Interviewer: The target is a nucleotidyltransferase domain protein from Actinomycetes: MSGVAGIQRMYALPHEERVLNILRAYGATRARLFGSAARNELTPTSDIDILVEFGKDSGYQAFCKSVDAAVELEQALHRPVDLALSIDPRMWQYIEPDLIELPL

The starting nanobody is: ELQLVESGGGLVQAGGSLTVSCAASGFTVSSRAMGWSRQAPGKERELVAAIDKYGGTYYADTVKGRFTISRDNAKNTLYLQMNSLKPEDTAMYYCAKAPNFRNPERFYWGQGTQVTVSG

Backbone model:
Amino acid sequence: MSGVAGIQRMYALPHEERVLNILRAYGATRARLFGSAARNELTPTSDIDILVEFGKDSGYQAFCKSVDAAVELEQALHRPVDLALSIDPRMWQYIEPDLIELPL
Amino acid sequence: ELQLVESGGGLVQAGGSLTVSCAASGFTVSSRAMGWSRQAPGKERELVAAIDKYGGTYYADTVKGRFTISRDNAKNTLYLQMNSLKPEDTAMYYCAKAPNFRNPERFYWGQGTQVTVSG
């Protein structure tokens, strides 16, 4: 990311449109990329980290959807995918600068 | 080599309490979402409790308020504290890591530990 106003931050998300379609199919209402993919530091074996919301679903229902979606995403990307529903407040200050909104 | 070893099951009277444990090796229990599933004879496996790598906990309605999932990172061990046990809780209890909570196709889980609640 440059410090110049108006320049969008570059990120790396392989098969992005397929990722978004899978998330939409499970009812995700928001998706934000973080971790190495958001920092444009992705390696062939890096995890893909996404902070997701599932609208009105209860915590348990959202968790079940996140697990099922992660299975499908891992199959599509051939690498681990972590779908987070929340971030530990102590970790938030380290993750927040990296967050990139995905176009759901 | 990834291994999950469940222990602590047994026979307990209805209304009683029991803690089951899952010792993990080959990975760190805090690095992935972890959970407890159970399967009674003739029934499908049910995810009853889960803890994500960020510390959030999730419970099926059938056990909410009675069961508590936790982990001890120093011992690399996952726990399920079961209180107010009912005969309906009788099942083989399996520890699992994400993504394997309900579908075994791509999964590591242990042999399970039997919990039997007599009423």
């Amino acid at each position: 990311m440059s410090g110049v106003a108006g320049i969008q931050r570059m990120y790396a998300l392989p098969h992005e449109e397929r990722v978004l379609n899978i998330l939409r199919a499970y009812g995700a209402t928001r998706a934000r990329l973080f971790g190495s993919a958001a920092r444009n530091e992705l390696t062939p074996t890096s995890d893909i980290d996404i902070l997701v919301e599932f609208g009105k679903d209860s915590g348990y229902q959202a968790f079940c959807k996140s697990v099922d979606a992660a299975v499908e995403l891992e199959q599509a990307l051939h690498r681990p995918v972590d779908l987070a529903l929340s971030i530990d407040p102590r970790m938030w200050q380290y993750i927040e600068p990296d967050l990139i909104e995905l176009p759901l | 080599e990834l291994q999950l070893v469940e222990s602590g099951g047994g026979l307990v009277q209805a209304g009683g309490s029991l803690t089951v444990s899952c010792a993990a090796s080959g990975f760190t229990v805090s690095s992935r979402a972890m959970g407890w599933s159970r399967q009674a004879p003739g029934k499908e496996r049910e995810l009853v409790a889960a803890i994500d790598k960020y510390g959030g906990t999730y419970y099926a309605d059938t056990v909410k308020g009675r069961f508590t999932i936790s982990r001890d990172n120093a011992k690399n061990t996952l726990y399920l504290q079961m209180n107010s046990l009912k005969p309906e809780d009788t099942a083989m209890y399996y520890c699992a890591k994400a993504p394997n909570f309900r579908n075994p196709e791509r999964f590591y889980w242990g042999q399970g530990t039997q919990v039997t609640v007599s009423g």

All structures and binding effects here come from computation, not measurement.

Is there any binding penalty from A98R/F107W?

Designer: None; it's a predicted bonus, and this mutant becomes the incumbent, the design to build on. Neither old CDR3 residue holds a steady contact. Arg98 forms a salt bridge with the target's Glu74 and a hydrogen bond to its Val81 backbone, while Trp107 lies against its Phe63 and Val67. Either mutation could account for the gain.

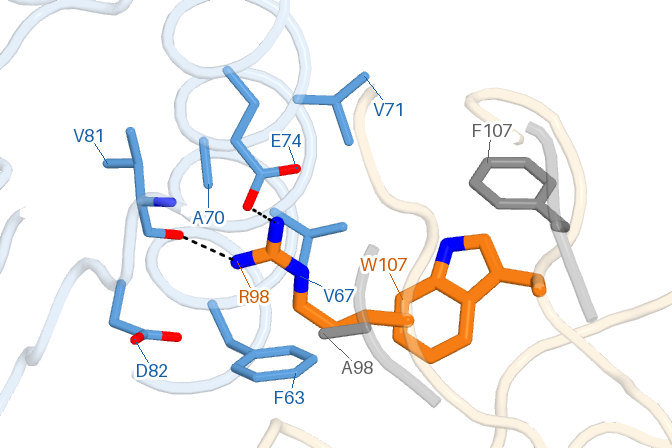
A98R/F107W near target Phe63, Val67, Glu74 and Val81, with old side chains gray, new ones orange and target residues blue. Only one of the repeated predictions is pictured each time, with dashes for its possible hydrogen bonds; some don't hold up in repeat predictions, and the text doesn't count them.

Interviewer: True or false: compared with the incumbent, R106K changes binding very little.

Designer: True, as modelled. In this design, neither arginine nor lysine at this CDR3 position engages the target consistently, and the charge is unchanged. The incumbent stays.

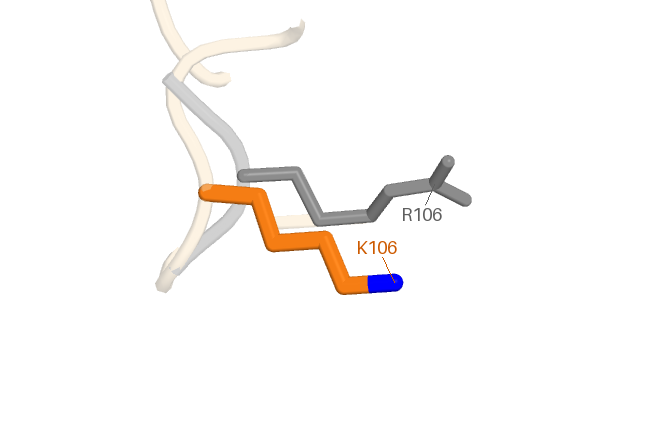
R106K, with no target residue near enough to draw.

Interviewer: What's the likely effect of Y58M?

Designer: Likely a loss in binding. Tyr58 in CDR2 rests on the target's Gly59, Tyr60, Phe63 and Leu85. Methionine misses Leu85, and the binder's framework also loses contacts with target Tyr60, including a backbone hydrogen bond. The flat ring may help seat the surrounding surface.

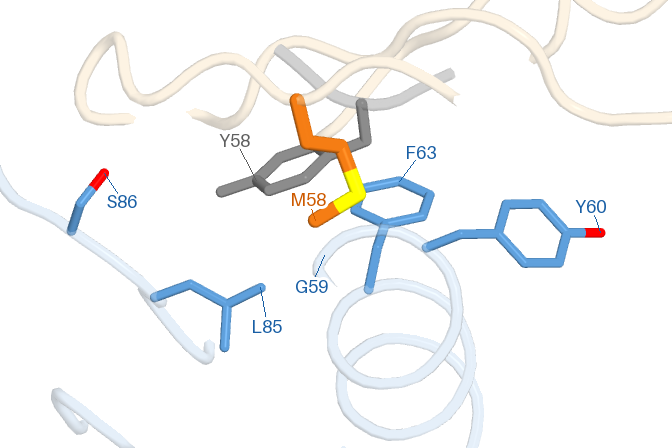
Y58M beside target Gly59, Tyr60, Phe63 and Leu85.

Interviewer: If R32D were adopted, would it be worth keeping?

Designer: No, predicted binding declines. Arg32 in CDR1 forms a salt bridge with the target's Glu74. Aspartate gives that up and brings a negative charge close to the target's Asp82, which probably repels it.

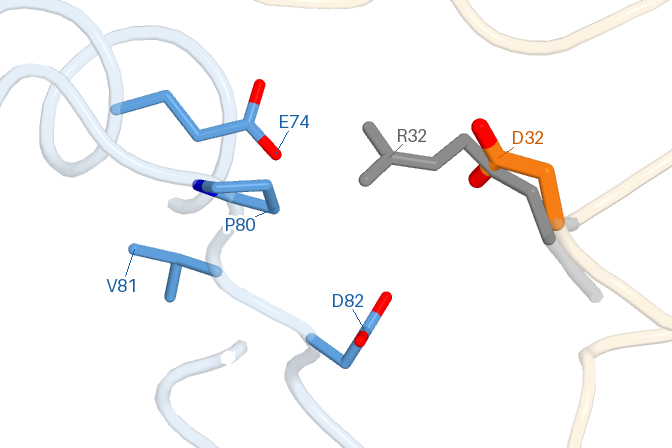
R32D near target Glu74 and Asp82.

Interviewer: Any binding penalty from G56T/P99A/F101Y?

Designer: None; binding is predicted to improve, and all three are carried forward. In CDR2, Thr56 hydrogen-bonds to the target's Ser86, which glycine only grazes. In CDR3, Ala99 gives up proline's packing on target Val71. Tyr101, like phenylalanine, lies against the target's Glu74 and Arg79, but trades Gln75 for His78 and Pro80 and hydrogen-bonds to the His78 backbone.

Elsewhere, binder Arg106 gains a salt bridge to target Asp68, while binder Arg98 loses its bond to target Val81. No single mutation can take the credit.

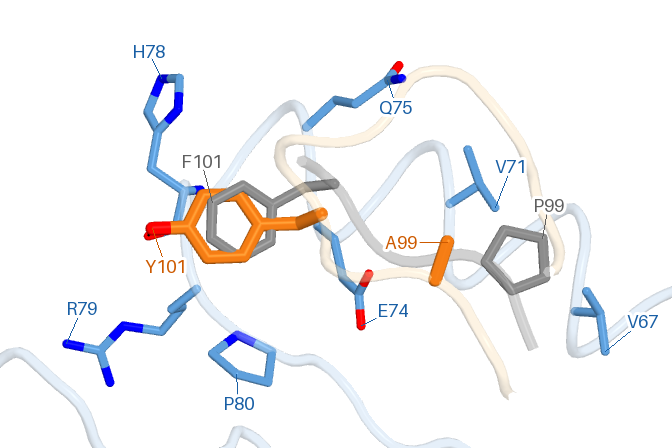
P99A/F101Y with target Val71, Glu74, His78, Arg79 and Pro80.

Interviewer: True or false: R106M makes little difference to binding.

Designer: False; computed binding deteriorates sharply. The binder's Arg106 now touches Val67 and pairs with Asp68 on a target helix. Methionine packs against both and adds Val71, but cannot form a salt bridge. Extra packing apparently doesn't replace the charge.

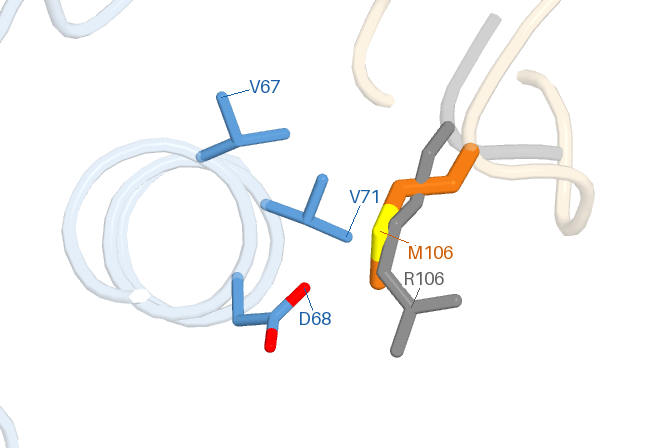
R106M beside target Val67, Asp68 and Val71.

Interviewer: What should we expect from Y58W?

Designer: Likely a large loss in binding. The binder's Tyr58 fits against the target's Gly59, Phe63 and Leu85, and tryptophan may be too bulky there. This mutant has no reliable placement on the target, though, so there are no new contacts to confirm that.

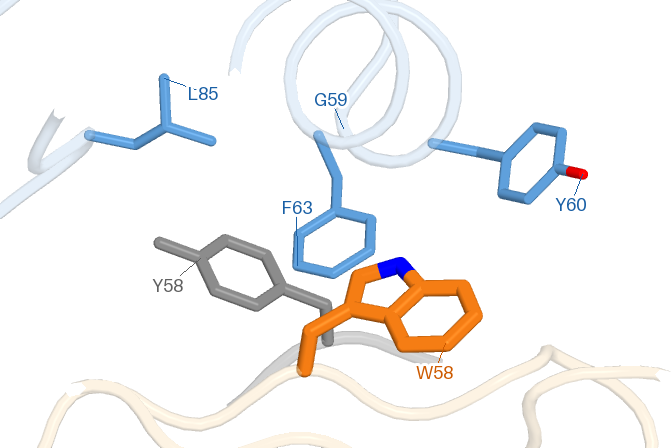
Y58W with target Gly59, Tyr60, Phe63 and Leu85.

Interviewer: Would R98K be worth keeping for binding purposes?

Designer: No, predicted binding falls steeply. The binder's Arg98 pairs with target Glu74 and leans on Val67. Lysine loses that packing but keeps the salt bridge, adds another to target Asp82 and bonds to the Val81 backbone. These contacts don't explain so large a drop, although arginine's broad, flat tip may simply fit better.

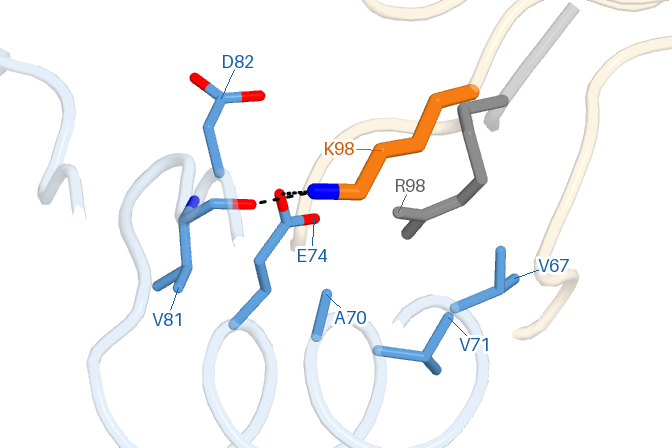
R98K among target Val67, Glu74, Val81 and Asp82.

Interviewer: Does R98K/A99P/W107F carry a binding penalty?

Designer: Yes, a heavy one in the predictions. Binder Lys98 again keeps target Glu74 and loses Val67. Binder Pro99 regains target Val71, while Phe107 lacks tryptophan's hold on the target's Phe63 and Val67. Since R98K fares so poorly alone, it could be enough to explain this result.

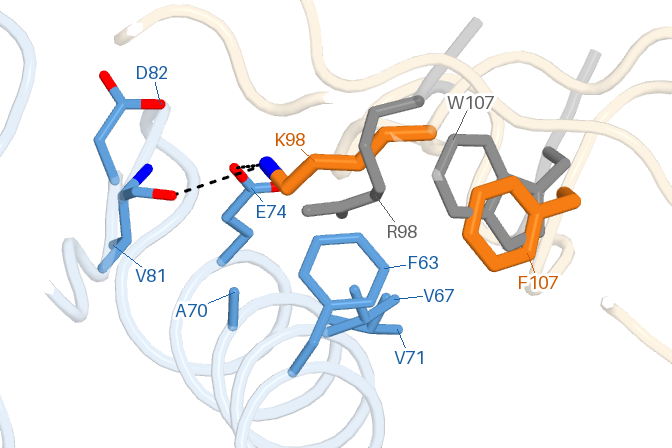
R98K/W107F near target Phe63, Val67, Glu74 and Val81.

Interviewer: True or false: R32K/R106S leaves binding much as it is.

Designer: False; modelled binding weakens. The binder's Arg32 bridges to target Glu74 and Asp82, and lysine holds neither. Binder Ser106 replaces the salt bridge to target Asp68 with a hydrogen bond and no longer reaches Val67. Both mutations remove charge pairs, so either could be responsible.

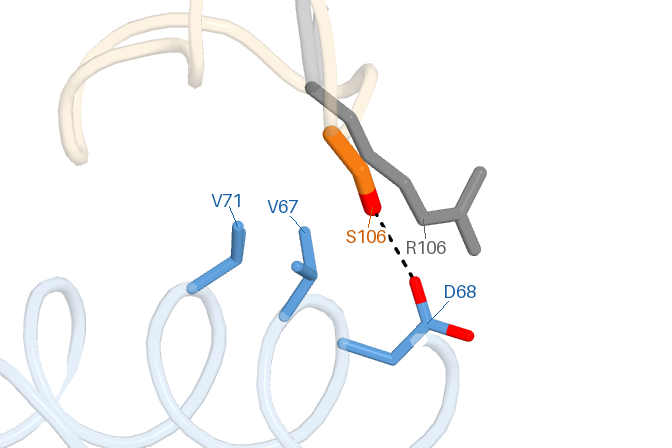
R106S beside target Val67, Asp68 and Val71.

Interviewer: What's the likely effect of D52R/Y54F/Y101F?

Designer: Likely a major loss in binding, with no trustworthy bound structure. In the incumbent, CDR2's Asp52 only brushes the target's Phe63, while its neighbour Tyr54 packs against target Phe34, Asp82, Ala84 and Ile87. The mutant puts a larger, oppositely charged residue at 52 and removes the hydroxyls of binder Tyr54 and Tyr101, residues that hydrogen-bond to target Asp49 and His78 respectively. These effects can't be separated.

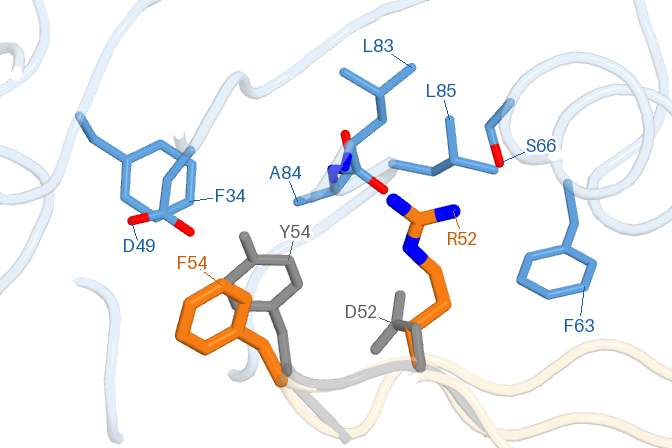
D52R/Y54F overlaid on the incumbent's pose, near target Phe34, Asp49, Phe63 and Ala84.

Interviewer: If W107F were adopted alone, would it be worth keeping?

Designer: Not especially; predicted binding barely changes, so the binder retains Trp107. Phenylalanine lets go of the target's Phe63 but still covers Val67, which suggests a smaller ring can do much of the job.

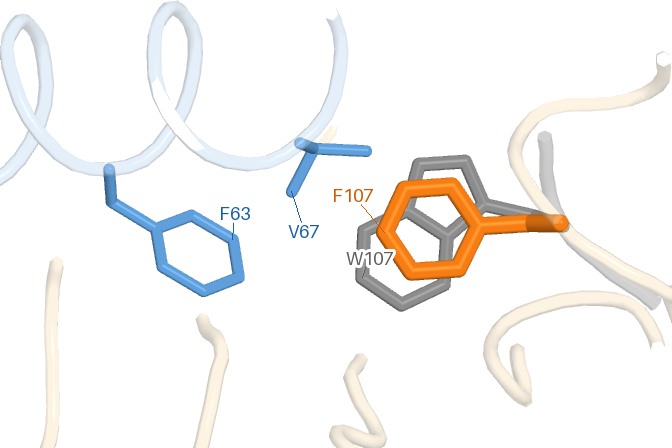
W107F with target Phe63 and Val67.

Interviewer: Any binding penalty from R106K/W107F?

Designer: None is predicted, and no bonus either. Binder Lys106 preserves the salt bridge to target Asp68 and the contact with Val67, and also reaches Val71. Binder Phe107 again loses target Phe63. A gain and a loss may be cancelling, and the incumbent stands.

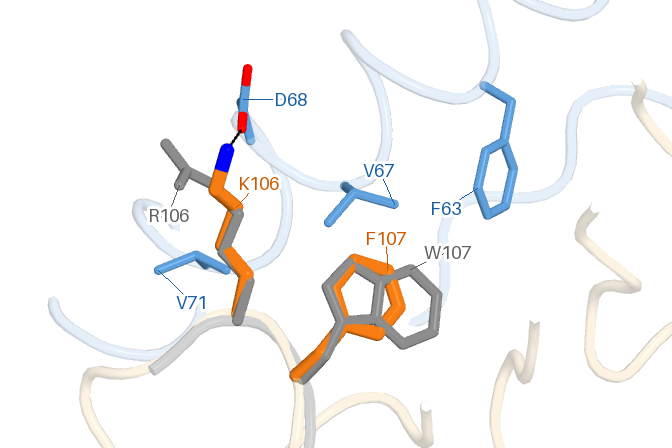
R106K/W107F beside target Phe63, Val67, Asp68 and Val71.

Interviewer: True or false: on this incumbent, R106K alone changes binding very little.

Designer: False; predicted binding improves, and this mutant takes over. Lysine keeps arginine's contacts with the target's Asp68 and Val67 and adds Val71, while binder Trp107 remains in place. It seems to combine the packing that methionine offers with the charge that methionine and serine lack.

The same mutation is neutral before G56T/P99A/F101Y, when position 106 has no steady partner. Its value evidently depends on the surrounding residues.

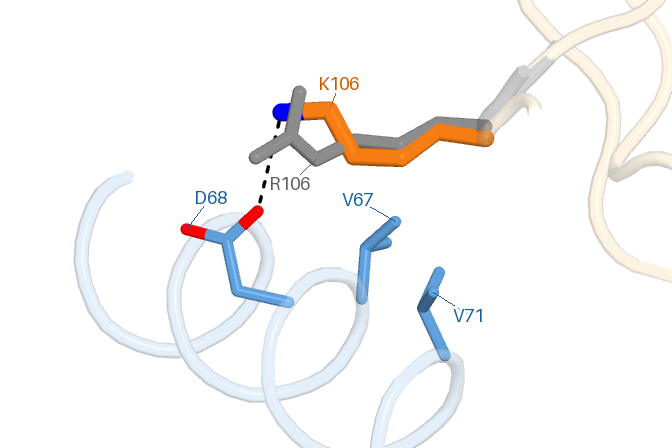
R106K near target Val67, Asp68 and Val71.

Interviewer: What is Y58N likely to do?

Designer: It is expected to weaken binding greatly. Of tyrosine's target partners, Gly59, Phe63 and Leu85, the small polar asparagine retains only Phe63. Binder Ala33, Tyr54 and Tyr101 also lose their respective contacts with target Phe63, Ile87 and Pro80, again suggesting that the ring steadies the wider interface.

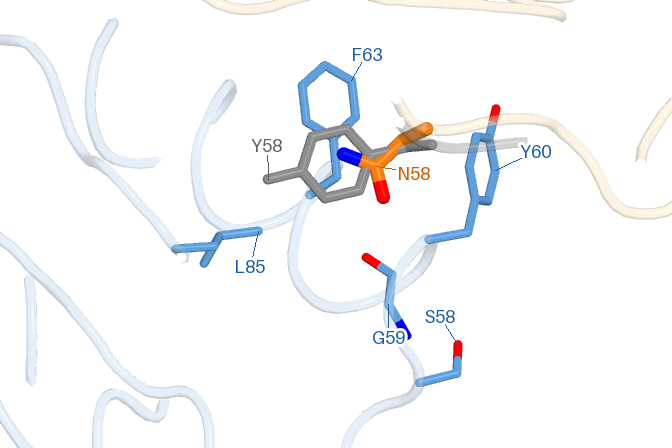
Y58N beside target Gly59, Tyr60, Phe63 and Leu85.

Interviewer: Would Y58L be worth adopting?

Designer: No, computed binding declines severely. No dependable pose emerges, so we can't see what becomes of tyrosine's contacts. Given that methionine and tryptophan also lose, hydrophobicity alone appears insufficient at this binder position.

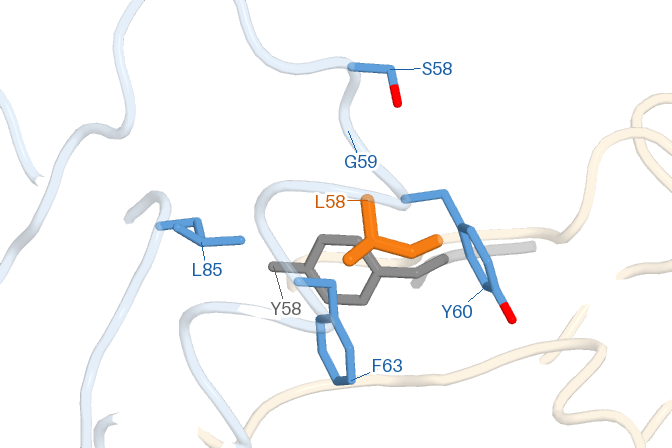
Y58L with target Gly59, Tyr60, Phe63 and Leu85.

Interviewer: Is there a binding penalty from A99P/R102G?

Designer: Neither a penalty nor a bonus is predicted. Alanine and proline at binder position 99 both just skim the target's Glu74, and CDR3 position 102 makes no lasting contact as arginine or glycine. The incumbent is unchanged.

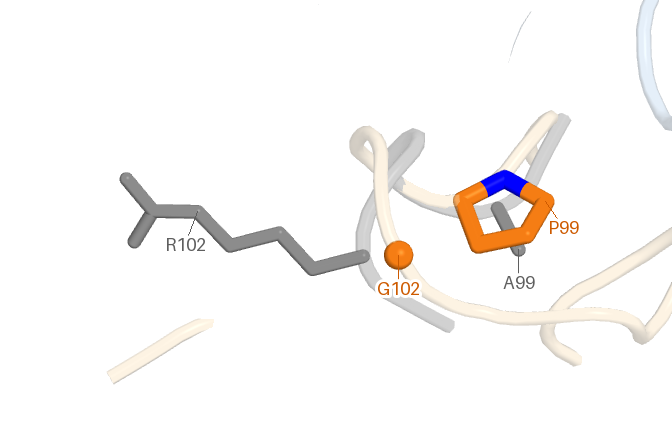
A99P/R102G, with no target residue close enough to show.

Interviewer: Which design comes out best overall?

Designer: The one carrying G56T/A98R/P99A/F101Y/R106K/F107W, which is predicted to bind far better than the start, with a confidently modelled interface.

Its sequence is: ELQLVESGGGLVQAGGSLTVSCAASGFTVSSRAMGWSRQAPGKERELVAAIDKYGTTYYADTVKGRFTISRDNAKNTLYLQMNSLKPEDTAMYYCAKRANYRNPEKWYWGQGTQVTVSG

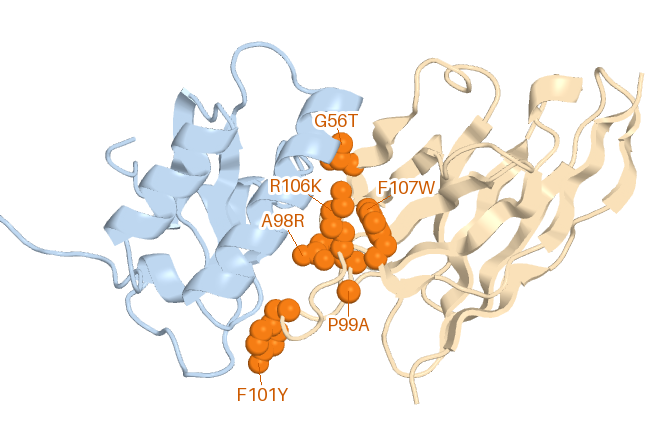
The whole final complex, with the target pale blue, the binder pale orange and side chains that differ from the start as orange spheres.

Interviewer: What does this target want from a binder?

Designer: The predictions favor positive side chains facing its acidic residues. Binder Arg32 and Arg98 meet target Glu74, binder Lys53 meets target Asp47, Asp49 and Asp82, and binder Lys106 meets target Asp68. Shape matters too, with arginine preferred at 98 and lysine at 106 once that position engages the helix.

They also favor aromatic rings on its nonpolar patches. Binder Tyr58, over target Gly59, Phe63 and Leu85, beats every replacement tried. Binder Trp107 covers target Phe63 and Val67, though phenylalanine can be tolerated. The binder's Tyr54 and Tyr101 add packing and Thr56 a hydrogen bond, while its Ala33, Leu47, Ala50 and Ala60 sit around target Tyr60 and Phe63, but none of those positions is tested alone.

The predictions argue against replacing the binder's Tyr58, putting an acid at 32, swapping Arg98 for lysine or removing the positive charge at 106.